Interviewer: The starting design is an antibody Fv against a DUF5348 domain-containing protein from Paenibacillaceae.

Target: MRKNAFLTYDPSKDQWGVKLRGRWYRMSCGERFGLKIGRTYVGCRLELDTTWYVELPDNTRFILHPRSAYSVSVEA

Starting design: VH: EVKLVESGGGLVKPGGSLKLSCAASGFTVNDYFMSWIRQTPEKRLEWVATISGVKSYTYYPDSVKGRFTISKDNARNTLYLQMSSLRSGDTALYYCTRDDVDILAMDVWGQGTTVTVSS VL: DVLMTQTPLSLPVSLGDQASISCRSSQSLDNGITAILLEWYLQKPGQSPKLLIYKVSDRFSGVPDRFSGSGSGTDFTLKISRVEAEDLGVYYCFQATGEPETFGSGTKLEIK

This is the structural model for those sequences.
């Protein structure tokens, strides 16, 4: 598991991804990762409806803003 | 070489309209977040508008929302700012900018085009 | 709106001096979720602004290591360890964490 990666938006492809060891990896809909909230990582799943969001364990939709970078934990 | 060149500035009366252009070379405008930033006569910098890449989402501060429209022409690789209902407070040097995907910051700026709103 | 207050407004220095420029936001840029998008730009006389620092402390490509950024919450600092003539101009901080994105008022670095 890799902590403190950044989930960022690729405007050229309308995709989200993470950069690991200098290489950018696209995150697909349905992929799971940890979203850093405060000091903890909360498990979530990337999804697309009318906008990009992550689904949290309590089924809350957390809207991703394309101009933001999110701290995440991902499997290498 | 990556370059941005603004044009279309000029003198306009309050309530008037003006369309600015920003010609890009060395990269594809539609692949990036592109913005307009203005510098007032007092040398303050203000964000004016942003357009996203292929989805073309647009963002504006309240001070220009409803009066300004950011757009692009992919065939000409050119960014535009359509300004209407101009006020004296819109007098500024207008820059176009590109955001880098990885750093999320304005890594390329043009030299600017001047808009003067005066009676 | 997030107000960005820079101090000092003018910073007279001698070449070789250390310089420090402060930027304070009216509300925290650390929301516990997103990266802090706090940047520093230098505008030399007659030029457009140029990026120096992004994400609080990361130097843009080609920026000398005498420039360093730091800070968190509401308080951010740009330091120049040894001022050179090419460093003179107006420094602006900029935040893109909160909407609308906002610039600081600027700090003019000039020779005594």
């Amino acid at each position: 598991m890799r902590k403190n990666a950044f989930l960022t938006y690729d405007p050229s492809k309308d995709q989200w991804g993470v950069k690991l060891r200098g290489r950018w990896y696209r995150m697909s809909c349905g992929e799971r990762f940890g979203l850093k909230i405060g000091r903890t990582y909360v498990g979530c799943r990337l999804e697309l409806d009318t906008t990009w969001y992550v689904e949290l364990p309590d089924n809350t939709r957390f809207i991703l803003h394309p101009r933001s970078a999110y701290s995440v934990s991902v499997e290498a | 070489e990556v370059k941005l060149v603004e044009s279309g500035g000029g003198l306009v009366k309050p309530g008037g309209s003006l369309k600015l252009s920003c010609a890009a070379s060395g990269f594809t405008v539609n692949d990036y977040f592109m913005s307009w930033i203005r510098q007032t006569p007092e040398k303050r910098l203000e964000w004016v508008a942003t357009i996203s890449g292929v989805k073309s989402y647009t963002y504006y501060p309240d001070s220009v929302k409803g009066r300004f429209t950011i757009s692009k022409d992919n065939a000409r690789n050119t960014l535009y700012l359509q300004m209407s209902s101009l006020r004296s407070g819109d007098t500024a040097l207008y820059y176009c900018t590109r955001d880098d995907v990885d750093i999320l910051a304005m890594d390329v700026w043009g030299q600017g085009t001047t808009v003067t709103v005066s009676s | 709106d997030v107000l960005m207050t820079q101090t000092p407004l003018s910073l007279p220095v001698s070449l070789g001096d250390q310089a420090s420029i402060s930027c304070r936001s009216s509300q925290s840029l650390d929301n516990g979720i997103t990266a802090i998008l706090l940047e520093w730009y230098l505008q030399k006389p007659g030029q457009s602004p140029k990026l120096l620092i992004y994400k609080v402390s990361d130097r843009f490509s080609g920026v000398p290591d005498r420039f360093s950024g730091s800070g968190s919450g509401t308080d951010f600092t740009l330091k120049i360890s040894r001022v050179e003539a090419e460093d003179l101009g107006v420094y602006y901080c900029f935040q893109a964490t909160g909407e609308p994105e906002t610039f600081g008022s600027g700090t003019k670095l000039e020779i005594k």

How does it sit?

Designer: The structures and binding effects here, however plausible, are computed rather than measured. Numbering runs sequentially along each chain.

VH F33 rests against target Y9, P11, P66 and R67, while VH V54 hydrogen-bonds to target P11, backbone to backbone. VL residues 32 to 35, in CDR-L1, lie along target F6, G38, F62 and S68 to Y70. VL E101 forms a salt bridge with target R67.

Interviewer: Does VH Y32H+V54R+K55R hold the target more firmly than the start?

Designer: No, less firmly, by prediction. The original residues meet target P11, S12 and D14. The mutant has no reliable pose, so the cause is unclear.

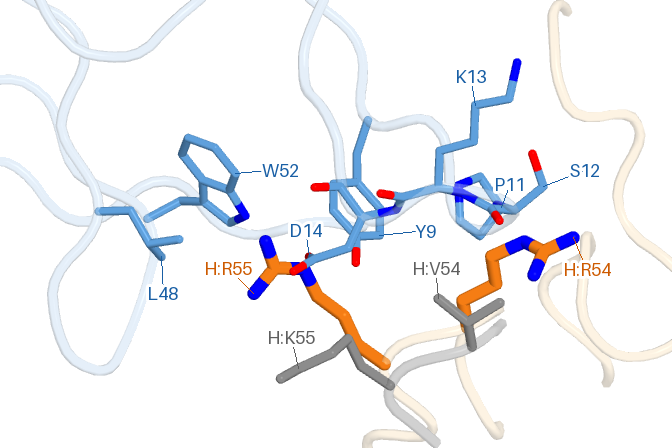
VH V54R+K55R overlaid on the earlier pose near target P11, S12 and D14, with old side chains gray, new ones orange and target residues blue. Dashes in these pictures mark polar contacts in a single prediction; the text follows the consensus of the predictions, so the two can differ.

Interviewer: Gain, loss or no change from VH D31R+Y32R+Y59F?

Designer: A predicted loss. Arginines replace residues beside target S12 and P11, and the ring against target R67 loses its hydroxyl. The mutant cannot be placed confidently, so contacts offer no explanation.

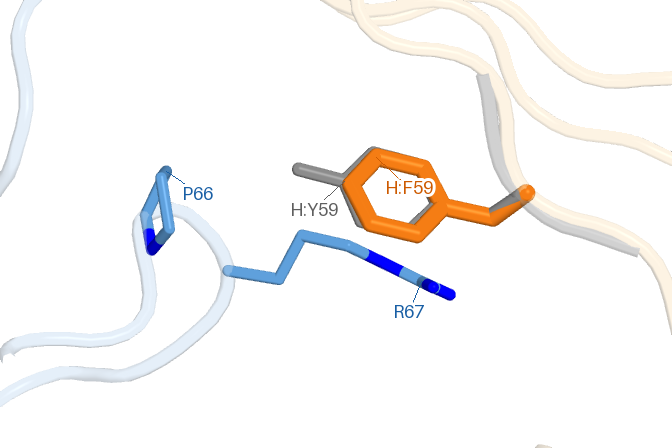
VH Y59F overlaid on the earlier pose near target P66 and R67.

Interviewer: Your verdict on VL A35L: tighter, looser or the same?

Designer: Tighter, as modelled, making it the best design so far. Leucine keeps alanine's contact with target F6 and backbone hydrogen bond to target A69, and adds packing against A69. The larger hydrophobic side chain probably covers this patch more fully. VH V54 also reaches target K13.

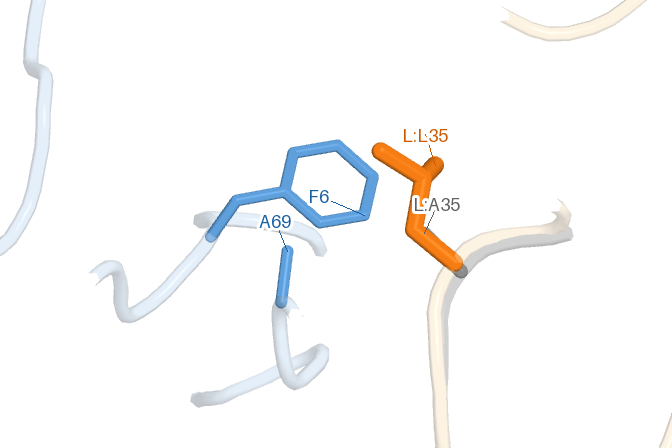
VL A35L beside target F6 and A69.

Interviewer: Would adding VH S52I + VL I33L make a stronger or weaker binder?

Designer: Stronger, by prediction, and both carry forward. Where serine has no steady contact, VH I52 meets target Y9 and P66, plausibly suiting their nonpolar rings. VL L33 keeps target F62 and Y70, trades target I37 for target L35, and gains a backbone hydrogen bond to target S71. Nearby contacts shift too, and neither mutation can take sole credit.

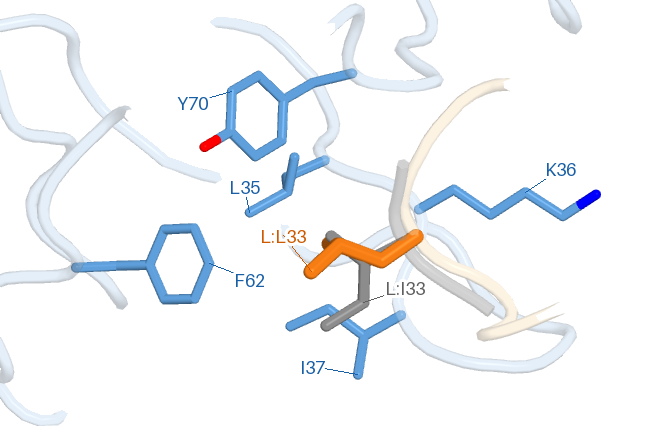
VL I33L among target L35, I37, F62 and Y70.

Interviewer: Is VH Y59N + VL T34D better than the best design so far, worse or the same?

Designer: Far worse, as computed, with no dependable pose. Removing the ring against target H65 or putting a charge beside target Y70 could be responsible.

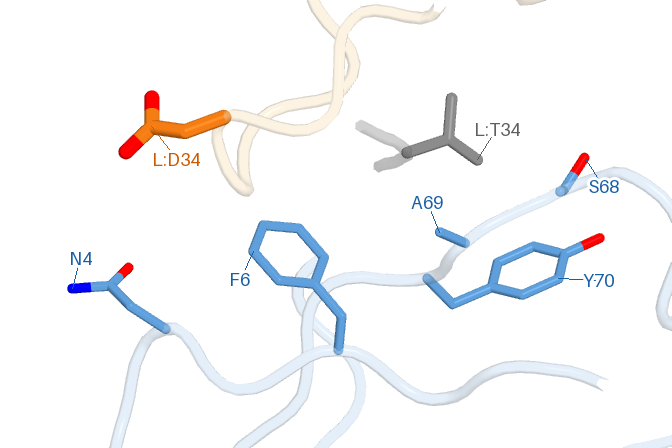
VL T34D overlaid on the earlier pose near target S68 and Y70.

Interviewer: I'm curious whether VH F33W holds the target more firmly.

Designer: No, less firmly in the prediction. Tryptophan keeps target R67 but loses P11 and P66, and new contacts elsewhere do not compensate. The larger ring probably fits this spot poorly.

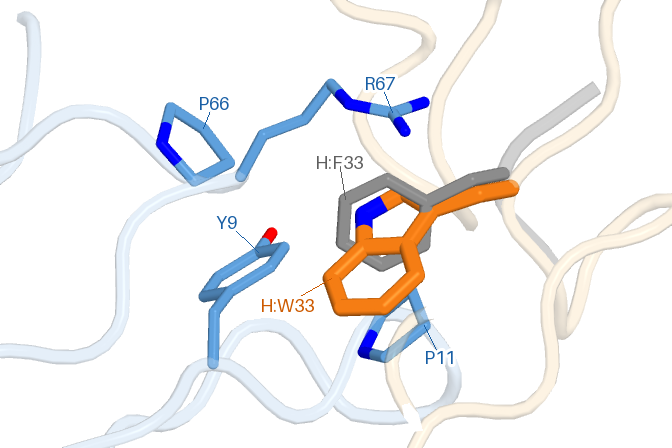
VH F33W among target Y9, P11, P66 and R67.

Interviewer: Gain, loss or no change from VL L33K+L35P?

Designer: A large predicted loss, and the pose is uncertain. Lysine would bring charge to the hydrophobic patch at target F62 and Y70. Proline lacks a backbone NH and might disrupt the bond to target A69.

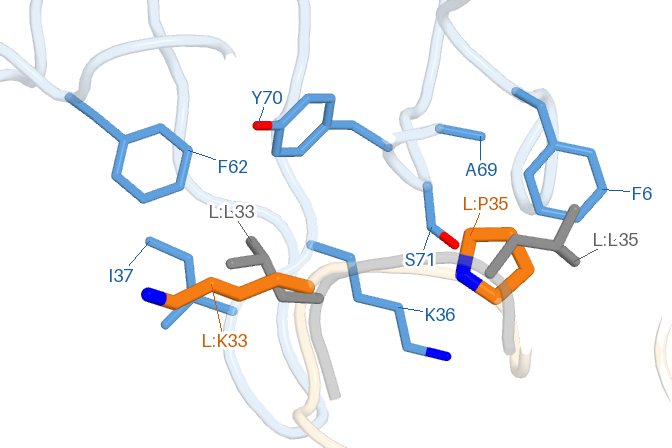
VL L33K+L35P near target F6, F62, A69 and Y70.

Interviewer: Tighter, looser or the same with VH N30T+Y57T?

Designer: Looser, as modelled. VH position 30 only grazes the target either way. VH Y57 leans on target P66, whereas threonine makes no steady contact, so losing the ring's reach is the likelier cause.

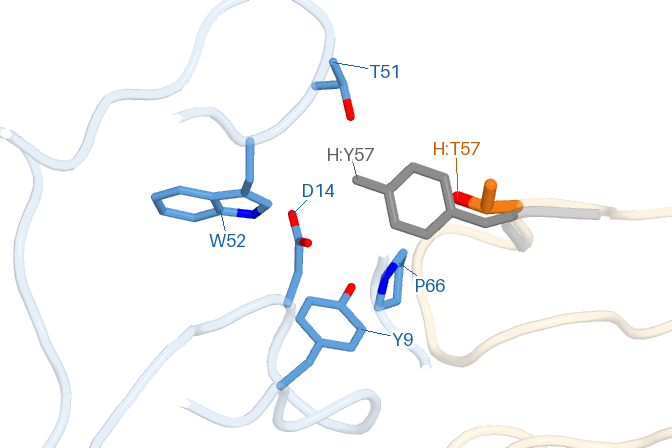
VH Y57T near target Y9, D14 and P66.

Interviewer: Would you call VH D99E + VL L33I + VL E99I stronger or weaker?

Designer: Stronger, by prediction, and all three are kept. The longer VH E99 retains the salt bridge to target R67 and also packs against it. VL I33 trades target L35 for I37 while keeping the bond to target S71. VL I99 settles against target H65, which glutamate only brushes, and VH F33 regains target Y9. Better packing may explain the gain, but the contributions cannot be separated.

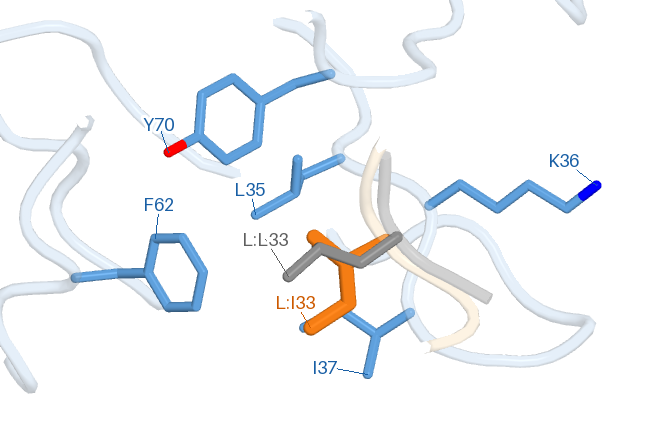
VL L33I among target L35, I37, F62 and Y70.

Interviewer: Is VH N30D + VL L35N better, worse or the same?

Designer: Worse, as computed. VH position 30 stays peripheral, and VL N35 keeps leucine's contacts, but VL I33 loses its backbone bond to target S71. A polar amide may suit target F6 and A69 less well than leucine.

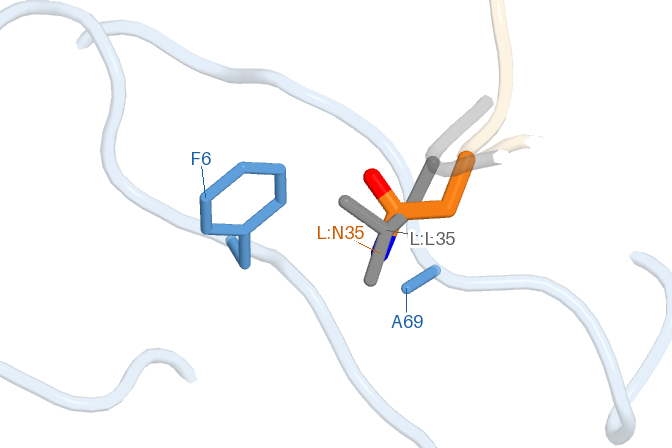
VL L35N beside target F6 and A69.

Interviewer: Does VH K55Y leave the target more firmly bound?

Designer: No, far less firmly, by prediction. Both residues touch target D14, and VH V54 loses target S12. That small shift hardly explains the drop; removing a positive charge near the aspartate may matter more.

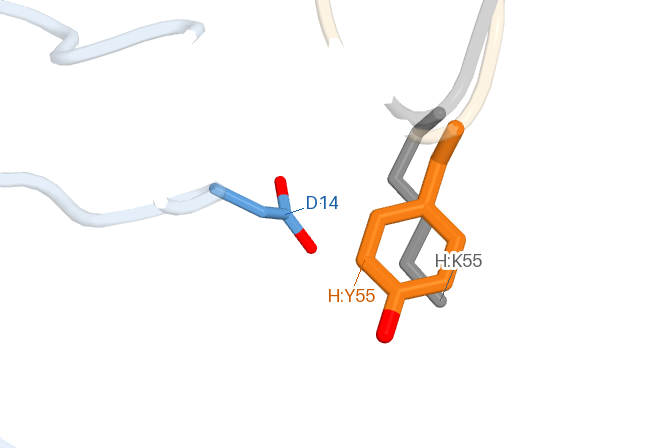
VH K55Y beside target D14.

Interviewer: Gain, loss or no change from VH L104Q?

Designer: A predicted loss. Leucine skims target R67 and A69, while glutamine hydrogen-bonds to the R67 backbone. However, VH Y57 loses a hydrogen bond to target D14, and VH E99 stops packing against target R67. The new bond apparently does not repay those losses.

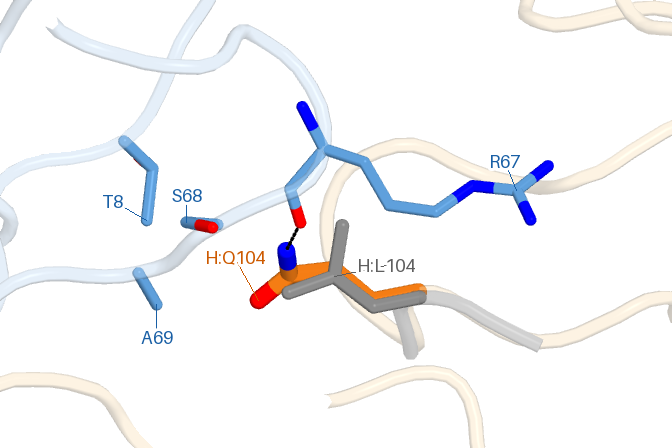
VH L104Q near target R67, S68 and A69.

Interviewer: Your verdict on VH Y32D + VH F33N + VL T34S?

Designer: Much looser, as modelled, with no trustworthy pose. Losing the VH F33 ring from target Y9, P11, P66 and R67 is a plausible cause, though the mutations beside target P11 and Y70 may contribute.

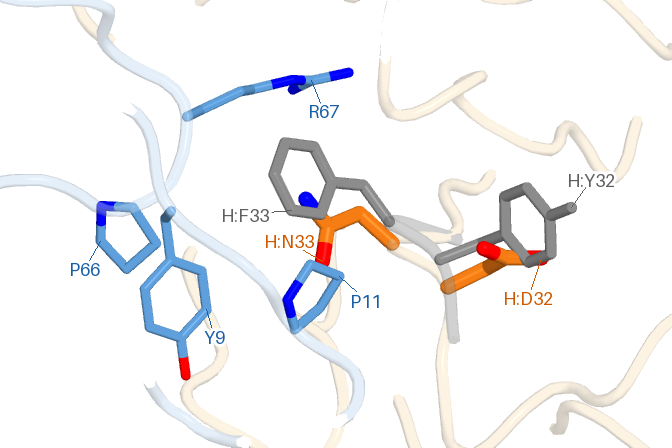
VH Y32D+F33N overlaid on the earlier pose near target Y9, P11, P66 and R67.

Interviewer: Would VL I33F+I99V bind more strongly or more weakly?

Designer: More weakly, by prediction. VL F33 keeps target F62, Y70 and S71 but misses I37, and the shorter VL V99 loses steady contact with target H65. Shape seems to matter even among hydrophobic residues.

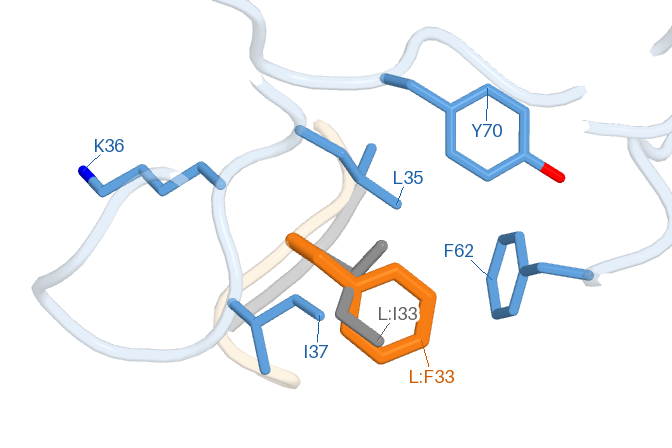
VL I33F among target I37, F62 and Y70.

Interviewer: Is VH F33Y + VL T34L better, worse or the same?

Designer: Far worse, as computed. The closely surrounded VH ring gains a hydroxyl, and a bulkier residue replaces the threonine against target S68 and Y70. Either might crowd the interface, but no reliable pose shows it.

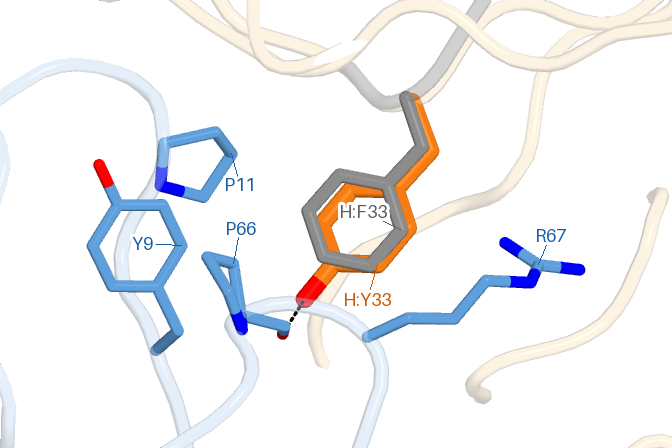
VH F33Y near target Y9, P11, P66 and R67.

Interviewer: Does VH N30F+V54I grip the target more firmly?

Designer: No, less firmly in the prediction. VH F30 now rests on target S12, but VH I54 loses target S12 and K13 while keeping its backbone bond to P11. Valine may fit that loop better.

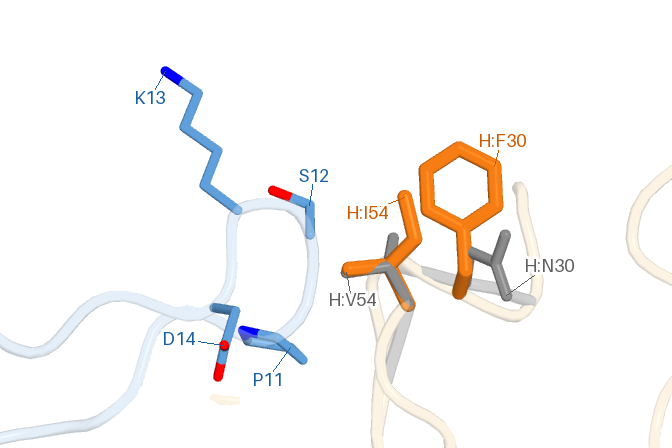
VH N30F+V54I beside target P11, S12 and K13.

Interviewer: Gain, loss or no change from VH E99T + VL L37Q?

Designer: A predicted gain, and both are kept. VH T99 replaces the salt bridge and packing at target R67 with a hydrogen bond. VL Q37 bonds to that arginine's backbone, where leucine makes only glancing contact. With VL E101 still supplying a salt bridge, neutral polar partners may suffice, though neither mutation is tested alone.

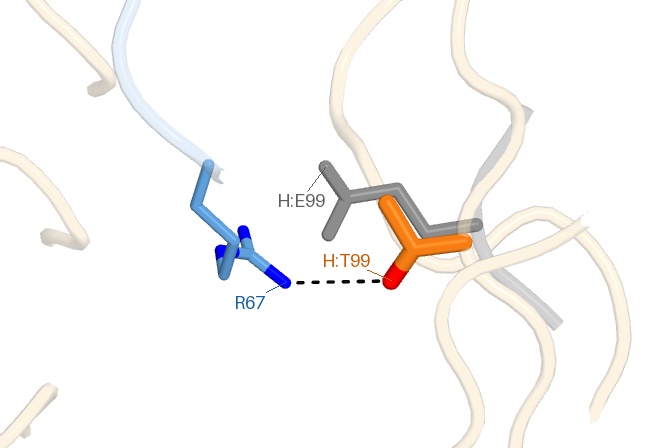
VH E99T beside target R67.

Interviewer: Which design is best overall?

Designer: That last mutant, which has a confident modelled interface and is predicted to bind far better than the start. It carries VH S52I+D99T and VL A35L+L37Q+E99I, with VL position 33 back at isoleucine.

Final design: VH: EVKLVESGGGLVKPGGSLKLSCAASGFTVNDYFMSWIRQTPEKRLEWVATIIGVKSYTYYPDSVKGRFTISKDNARNTLYLQMSSLRSGDTALYYCTRTDVDILAMDVWGQGTTVTVSS VL: DVLMTQTPLSLPVSLGDQASISCRSSQSLDNGITLIQLEWYLQKPGQSPKLLIYKVSDRFSGVPDRFSGSGSGTDFTLKISRVEAEDLGVYYCFQATGIPETFGSGTKLEIK

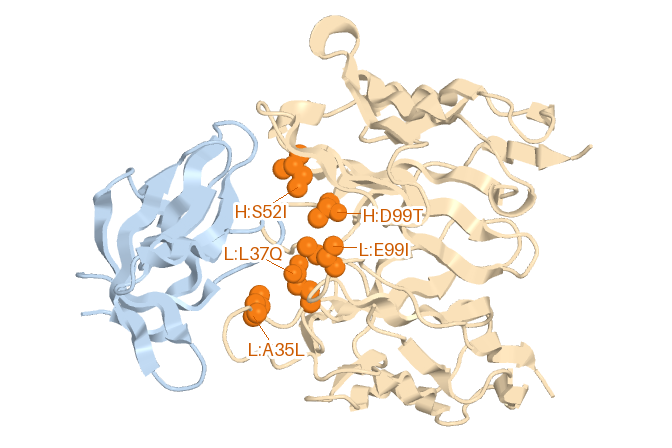
The final complex, with the target pale blue, the binder pale orange and side chains that differ from the start as orange spheres.

Interviewer: What does this target want from a binder?

Designer: The predictions favor a CDR-L1 backbone bonded to target G38, A69 and S71, with aliphatic side chains alongside: VL L35 against target F6 and A69, and VL I33 against target I37, F62 and Y70. Only VL A35L shows a gain in isolation.

They also favor phenylalanine at VH 33 and isoleucine at VH 52 over target Y9 and P66, and isoleucine at VL 99 against target H65. The target loop from P11 to D14 pairs with compact VH V54, positive VH K55 and aromatic VH Y57. Target R67 takes polar partners in VH T99, VL Q37 and VL E101.

They disfavor tryptophan at VH 33, tyrosine at VH 55 and glutamine at VH 104. With less certainty, because those mutations come in combinations, they also discourage replacing VH Y32 or VL T34, and putting lysine or phenylalanine at VL 33, or asparagine or proline at VL 35.